Interviewer: The target is a Nudix hydrolase domain-containing protein from Lacticaseibacillus.

Target sequence: MLVLQFYHGRLIWVHNVKRKWELTGGKLEPGETVIQAAVRESYEESGAIVEPSAISSLGYYVLPTGHVTAVVQAEVLCLEAIPATSETDDRRLLFAPLPDAEQSFHDHIYRQIFQHIGWPHE

Starting minibinder sequence: MSRKFTEEELREAFASGKPTEEQLAEFIEILREGDLDLAQRINEDASEEARKAIYRELAKRLGLDPDSEAAIAELFDDNQ

Predicted structure:
Amino acid sequence: MLVLQFYHGRLIWVHNVKRKWELTGGKLEPGETVIQAAVRESYEESGAIVEPSAISSLGYYVLPTGHVTAVVQAEVLCLEAIPATSETDDRRLLFAPLPDAEQSFHDHIYRQIFQHIGWPHE
Amino acid sequence: MSRKFTEEELREAFASGKPTEEQLAEFIEILREGDLDLAQRINEDASEEARKAIYRELAKRLGLDPDSEAAIAELFDDNQ
Repeated sequence: MLVLQFYHGRLIWVHNVKRKWELTGGKLEPGETVIQAAVRESYEESGAIVEPSAISSLGYYVLPTGHVTAVVQAEVLCLEAIPATSETDDRRLLFAPLPDAEQSFHDHIYRQIFQHIGWPHE
Repeated sequence: MSRKFTEEELREAFASGKPTEEQLAEFIEILREGDLDLAQRINEDASEEARKAIYRELAKRLGLDPDSEAAIAELFDDNQ
């Protein structure tokens, strides 16, 4: 799943220790729901506390490889330090996307999501 | 009414090879209904052949080129 975490109108980007800047996401653990995974990954990757009730589905996408990814949006309750065990070592809160060259992935999925939801907007 | 196939039947069919057309249609209906947990579980275990079948069927239904390298985006359902 992929989670768009908003805190006071800013989107949270995370820096992966092996890549660059990306949005929070990950695989579901056995028996875990998409909402449960979004809550867990939000804390583990970005230090963001998110209540399940503040998560809504945005949809899904399917890559030409056939991979299906659920996309959710979350309103962040508060921010804590990123866990020391995280695969993520930094975060940024932005009103607009990072330049493409700074991003981990270049398949234009994030751009399509932003266009669909009309972000950034007033 | 309930779906025609159980989760176990779908996971097995998608993992073992090509699902039937009826099974593929049911998977697409699971996605359309927004049961993302079930869809992710089925797709996670799916064979490469079954995954490609999912992509091709979605591309066809959305009017996109099924052979394109572009990502398929059924990204948002404002009321799903």

Designer: All structures and changes in binding discussed here are computed predictions, not laboratory measurements.

Interviewer: What does p.Lys52Met do to the binder?

Designer: Predicted affinity falls sharply, so the starting design remains the template, the best design so far and the one we edit next. Lys52, in the binder's fourth helix, only grazes the target's Thr65 and Gly66, yet with methionine the model finds no reliable placement for the binder. Losing a charged, hydrogen-bonding tip may matter beside this loop, but such light contact doesn't explain so large an effect.

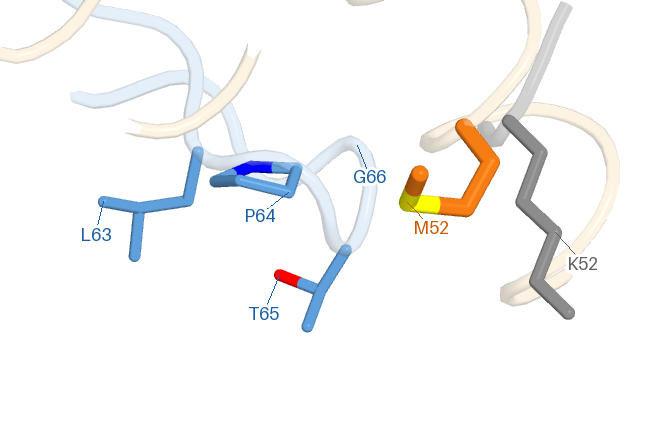
The p.Lys52Met variant is laid onto the earlier pose near target Thr65 and Gly66, with the old side chain gray, the new one orange and target residues blue. In every panel, a dashed line is a polar contact in that particular model; the text follows the consensus of the predictions, so the two can differ.

Interviewer: And p.Asp37Phe, in the third helix?

Designer: That replacement is predicted to be very damaging, and it is dropped. Asp37 rests against the target's Thr33 and Val34 and hydrogen-bonds to the Val34 backbone. Phenylalanine cannot make that bond and needs much more room, which may be why the variant has no dependable binding position.

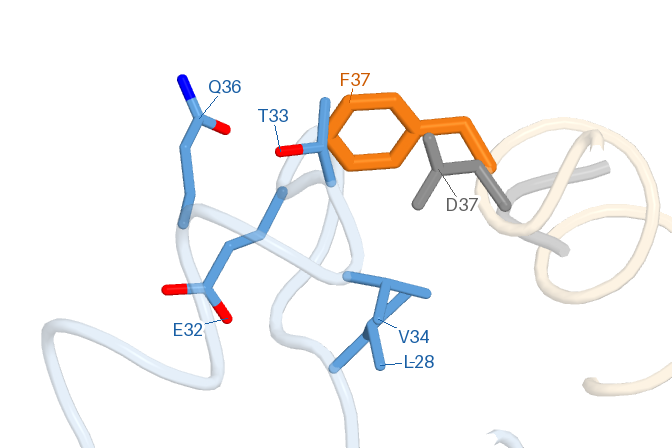
The p.Asp37Phe variant is overlaid on the earlier pose beside target Thr33 and Val34.

Interviewer: How does p.Arg51Tyr fare?

Designer: It is less likely to bind, by the model, so arginine stays. From the fourth helix, Arg51 lies against the target's Gly66 and His67 and hydrogen-bonds to the histidine. With tyrosine, the binder's placement becomes uncertain. I suspect a rigid ring fits this spot less easily than a flexible chain.

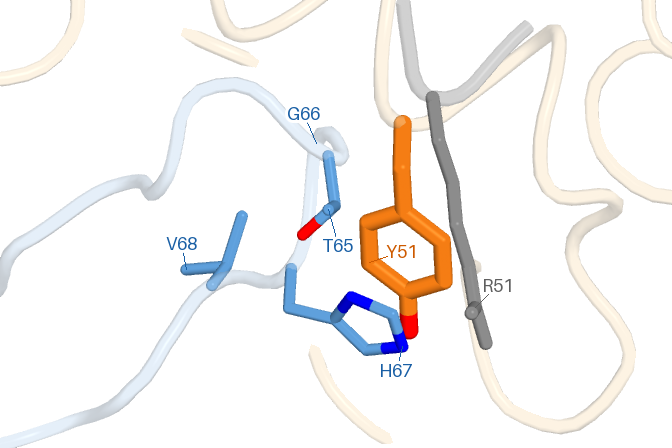
The p.Arg51Tyr variant is superimposed on the earlier pose near target Gly66 and His67.

Interviewer: What about p.Phe76Glu, in the loop after the binder's strand?

Designer: Predicted affinity rises greatly, and this variant becomes the template. Phe76 touches the target's Leu58 and shares a backbone hydrogen bond with it. Glutamate keeps both interactions, adds contact and a hydrogen bond with target Ser57, and bonds through its backbone to target His116. Farther off, binder Gln40 gains contact and a hydrogen bond with target Ala70, and binder Asn43 bonds to the target's Gly66 backbone, while binder Asp37 stops pressing against Val34. A polar side chain seems to suit this end of the interface better than an aromatic ring, though I can't credit any particular bond.

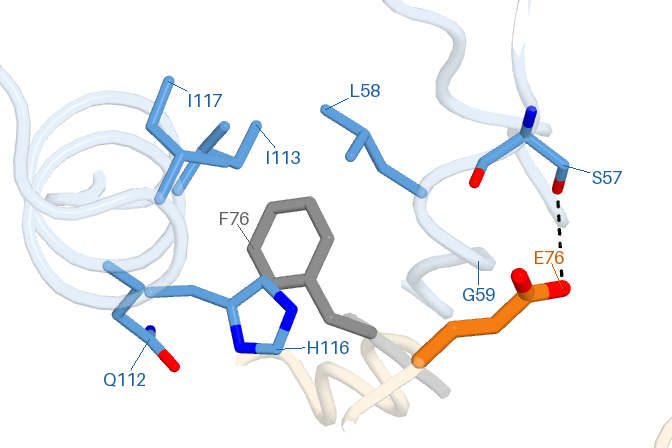
The p.Phe76Glu replacement is shown with target Ser57, Leu58 and His116.

Interviewer: With Glu76 in place, what comes of p.Glu44Asn?

Designer: Predicted affinity is essentially unchanged, and the template keeps glutamate. Glu44, in the third helix, touches the target's Leu28 and hydrogen-bonds to its backbone. The shorter asparagine only skims that residue and the neighbouring Lys27, so the bond appears dispensable.

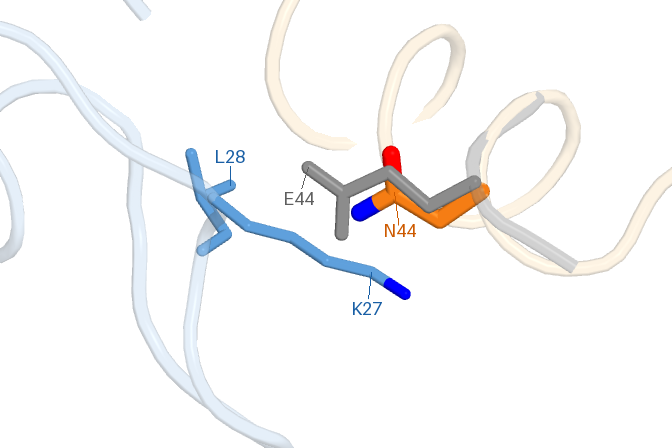
The p.Glu44Asn replacement appears beside target Lys27 and Leu28.

Interviewer: What happens with p.Leu75Thr, in the binder's strand?

Designer: Predicted affinity is lower, so leucine is retained. Leu75 nestles against Ile113 and His116 on a target helix, whereas threonine merely brushes the target's Gly59. Binder Gln40 also loses its bond to the target's Val68 backbone, and binder Ala71 loses contact with target Leu63. Threonine generally suits strands, but here it is probably too short and polar to cover the helix surface.

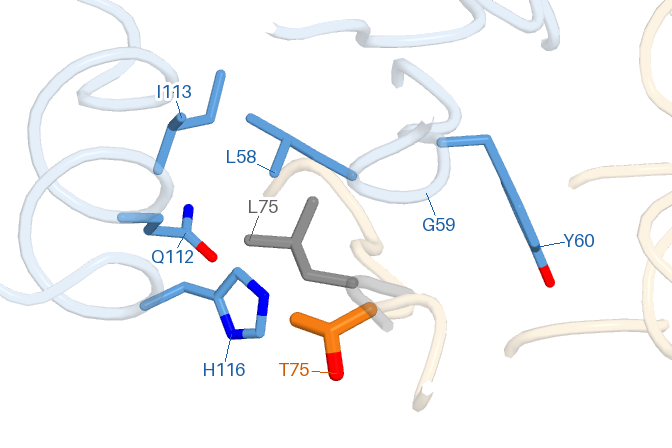
The p.Leu75Thr replacement is drawn with target Gly59, Ile113 and His116.

Interviewer: And p.Ala71Ser, in the loop leading into that strand?

Designer: It is predicted to be harmless, with no real gain, so it isn't adopted. Alanine and serine both sit against the target's Leu63 and Ile109. Serine is hardly larger, and there seems to be room for its hydroxyl even beside these hydrophobic residues.

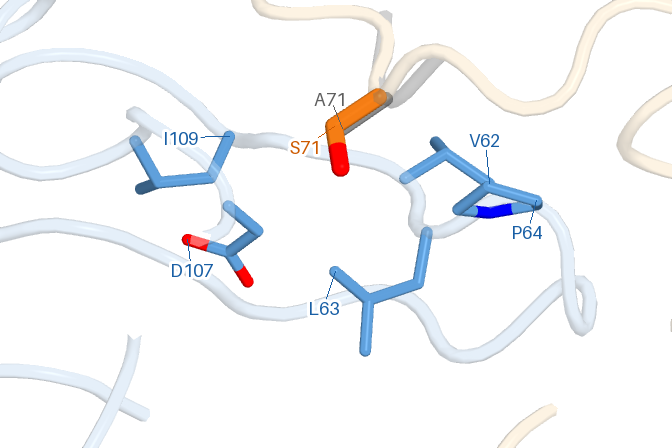
The p.Ala71Ser replacement sits near target Leu63 and Ile109.

Interviewer: Returning to position 37, what does p.Asp37His give?

Designer: Predicted affinity drops steeply, and aspartate stays. In this template, Asp37 touches the target's Thr33 and still bonds to the Val34 backbone. Histidine leaves the model without a convincing complex, as phenylalanine did. Since histidine can hydrogen-bond, polarity alone appears insufficient. Aspartate's compact shape, its negative charge or both may be needed.

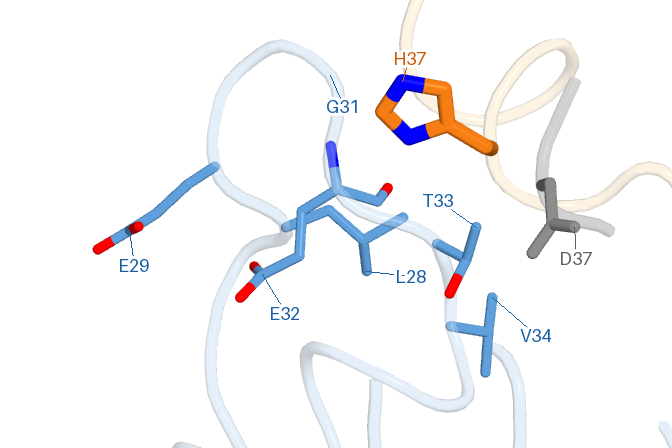
The p.Asp37His replacement is pictured with target Thr33 and Val34.

Interviewer: What is the effect of p.Glu76Gln?

Designer: Predicted affinity holds about level, and the template is unchanged. Glutamine keeps the backbone pairing with the target's Leu58 but gives up glutamate's other contacts, including the bonds to target Ser57 and His116. Elsewhere, binder Glu44 picks up contact with target Lys27. So neither the charge nor those bonds look essential, and the earlier gain may owe more to exchanging phenylalanine for a flexible polar residue.

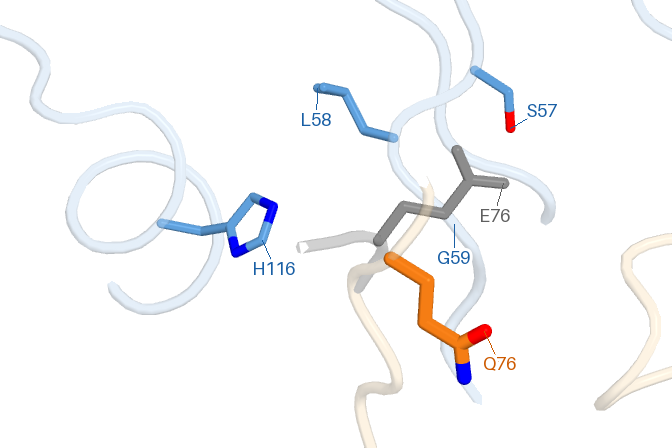
The p.Glu76Gln replacement is shown alongside target Ser57, Leu58 and His116.

Interviewer: How about p.Gln40Asn, in the third helix?

Designer: This variant is far less likely to bind, by the model, and is set aside. Gln40 touches the target's Leu28 and Ala70 and hydrogen-bonds to the backbone at Val68 and Ala70. Asparagine offers the same amide on a chain one carbon shorter, yet no trustworthy arrangement emerges. That suggests reach is critical: the amide has to extend all the way to the target's strand.

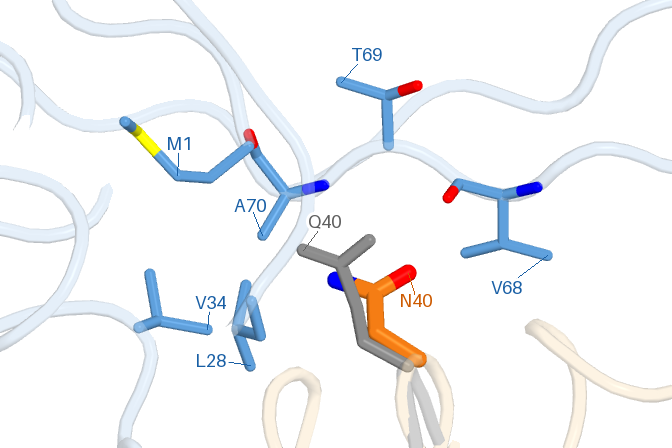
The p.Gln40Asn variant is laid onto the earlier pose near target Leu28, Val68 and Ala70.

Interviewer: What does p.Asp77Ser do, in the binder's tail?

Designer: It is predicted to be tolerated without offering an advantage, so aspartate remains. Asp77 has only a glancing contact with the target's His116, and serine has no lasting contact at all. Binder Glu44 again gains contact with target Lys27. There seems to be little to lose at position 77.

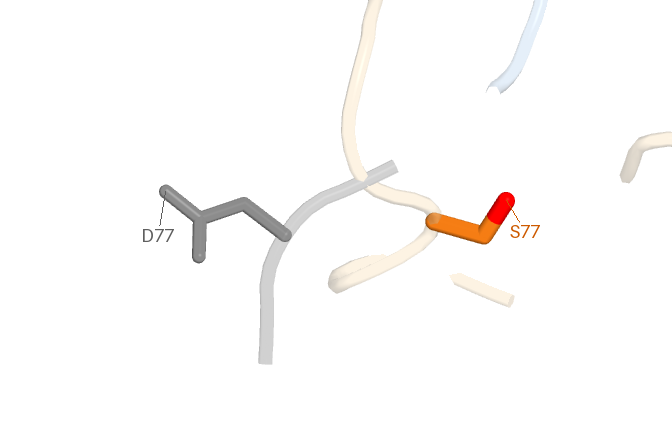
For p.Asp77Ser, the old binder is laid onto the new pose, with no target residue close enough to draw.

Interviewer: And p.Glu69Trp, in the loop before the strand?

Designer: It is predicted to be severely harmful and is not kept. Glu69 just brushes the target's Pro64. Tryptophan settles against target Val62, but the whole binder shifts. Binder Phe27 loses target Val68, and binder Ala71 loses target Leu63 and Ile109. The large ring apparently makes its new contact at the expense of the wider fit.

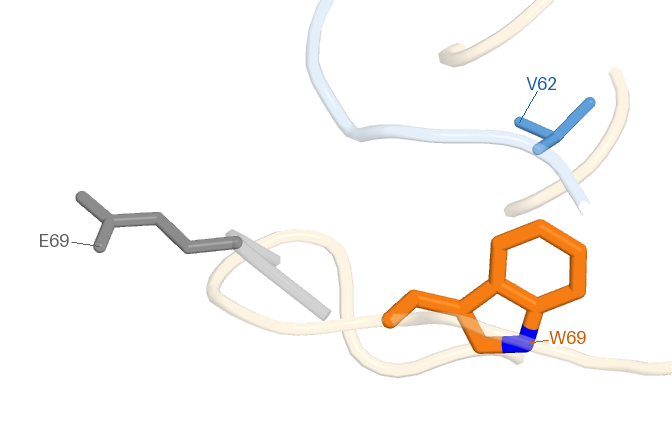
For p.Glu69Trp, the old binder is overlaid on the new pose beside target Val62.

Interviewer: What follows from p.Asn43Ala?

Designer: Predicted affinity is much lower, so asparagine stays. From the third helix, Asn43 hydrogen-bonds to the target backbone at Gly66 and Val68 and lies against His67 and Val68. Alanine favors helices, but its methyl group cannot supply those bonds, and the model no longer places the binder with confidence. Like Gln40, this amide probably anchors the helix to the target's strand.

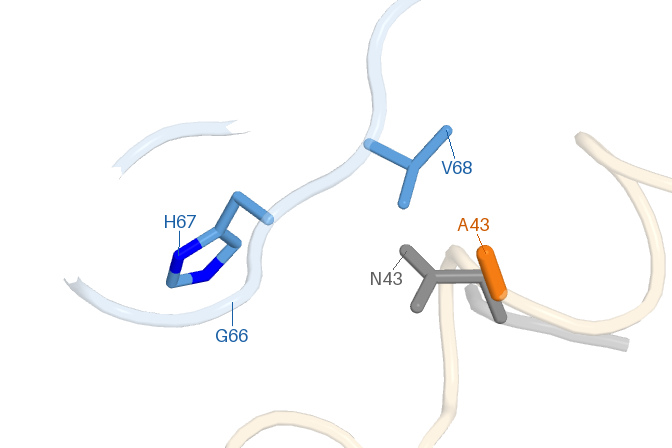
The p.Asn43Ala replacement is drawn with target Gly66, His67 and Val68.

Interviewer: What about p.Tyr55Glu, in the fourth helix?

Designer: Predicted affinity falls a long way, and the template keeps tyrosine. Tyr55 covers the target's Val62, Leu63 and Pro64, a nonpolar stretch where a strand turns into a loop. With glutamate, no well-defined complex is predicted. Putting a charge where a broad ring shielded that surface is a plausible cause.

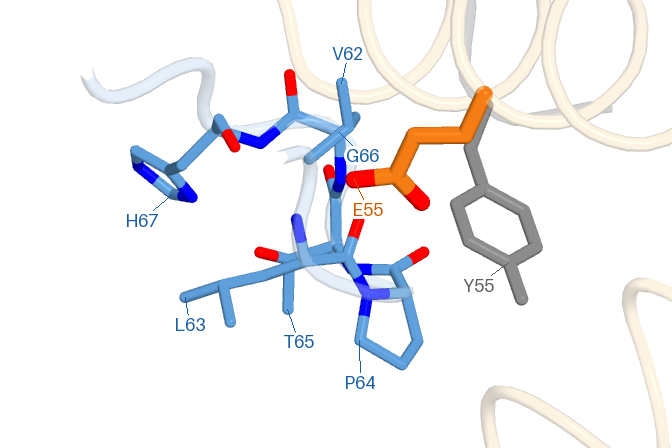
The p.Tyr55Glu variant is superimposed on the earlier pose near target Val62, Leu63 and Pro64.

Interviewer: Back in the tail, how does p.Asp77His turn out?

Designer: Predicted affinity hardly moves, so it isn't carried forward. Histidine grazes the target's His116 just as aspartate does. Together with the serine result, this suggests that position 77 is too peripheral for its charge or size to matter much.

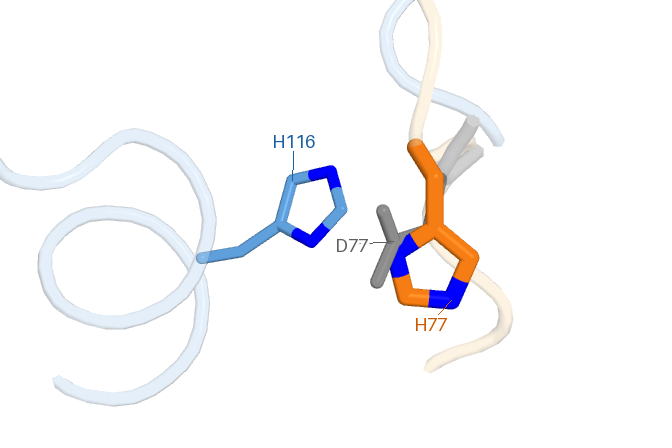
The p.Asp77His replacement appears with target His116.

Interviewer: And p.Ser68Thr?

Designer: The change is predicted to be neutral, and serine remains. Both residues, in the loop before the binder's strand, make only faint contact with the target's Pro64. The added methyl group appears neither to fill a useful space nor to get in the way.

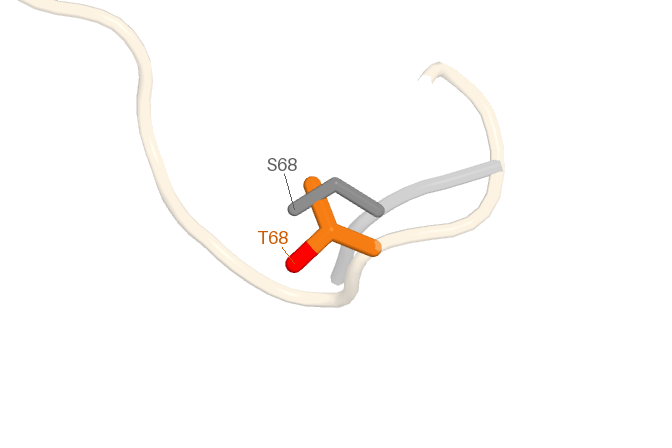
The p.Ser68Thr replacement is shown with no target residue near enough to draw.

Interviewer: What does p.Ala73Ile do within the strand?

Designer: Predicted affinity rises clearly, making this the new template. Ala73 scarcely reaches the target's Tyr60, Tyr61 and Gln112. Isoleucine fits against Tyr61 on the target's strand and Gln112 and Ile113 on its helix. Binder Glu74 gains a further hydrogen bond to target Tyr60, although binder Phe27 loses contact with target Val68. Isoleucine probably fills space that alanine left empty, and its branched side chain is also well suited to a strand.

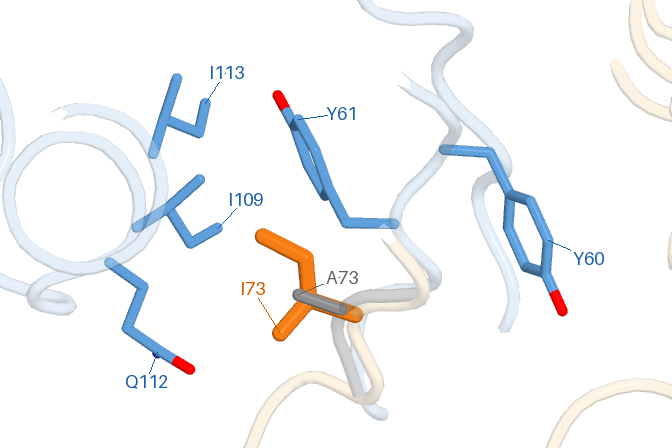
The p.Ala73Ile replacement is pictured with target Tyr61, Gln112 and Ile113.

Interviewer: On that template, what comes of the charge reversal p.Arg51Glu?

Designer: Predicted affinity stays about the same, so arginine is kept. Glutamate still touches the target's Gly66 but loses arginine's contact and hydrogen bond with His67. Neither that bond nor the positive charge seems necessary. This fits the idea that tyrosine's shape was the trouble, although that replacement was made on an earlier template.

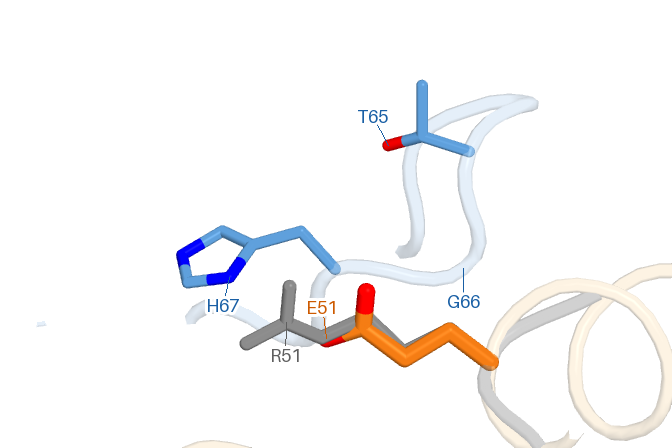
The p.Arg51Glu replacement is shown beside target Gly66 and His67.

Interviewer: Which design comes out best overall?

Designer: The one carrying p.Phe76Glu and p.Ala73Ile. Its predicted affinity is much higher than the starting design's, and the model is confident about its interface.

Final sequence: MSRKFTEEELREAFASGKPTEEQLAEFIEILREGDLDLAQRINEDASEEARKAIYRELAKRLGLDPDSEAAIIELEDDNQ

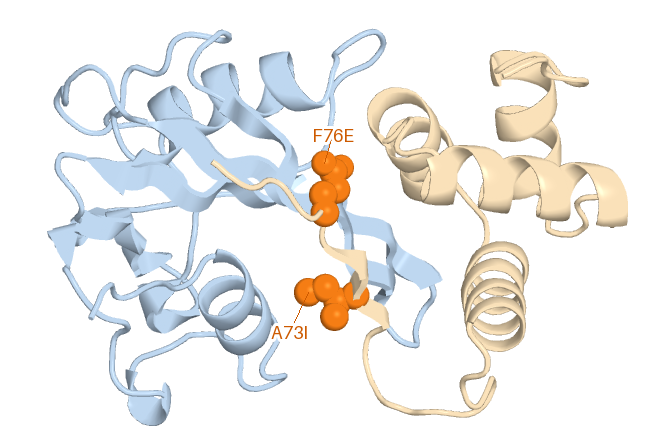
The whole final complex is shown with the target pale blue, the binder pale orange and the side chains that differ from the start as orange spheres.

Interviewer: What does this target want from a binder?

Designer: The predictions favor a binder strand that pairs with the target's strand, through backbone bonds from binder positions 72, 74 and 76 to target Val62, Tyr60 and Leu58. Along it, they favor sizeable hydrophobic side chains, Ile73 and Leu75, against the target helix around Ile113, followed by a polar residue such as glutamate or glutamine at 76.

On the binder's helices, they favor polar groups of the right length to reach the target backbone: Asp37 for Val34, Gln40 for Ala70, and Asn43 for Gly66 and Val68. Tyr55 supplies a ring over the target's stretch from Val62 to Pro64. Lys52 is also worth keeping, and in the final design it bonds to the target's Pro64 backbone. Binder Leu31, Leu36 and Leu58 add nonpolar contact, but were never varied.

Binder positions 44, 68, 71 and 77 tolerate the replacements tried, and 51 accepts either charge. The predictions argue against rings at 37, 51 and 76, tryptophan at 69, methionine at 52, shortening the side chains at 40, 43 or 75, and trading the ring at 55 for a negative charge.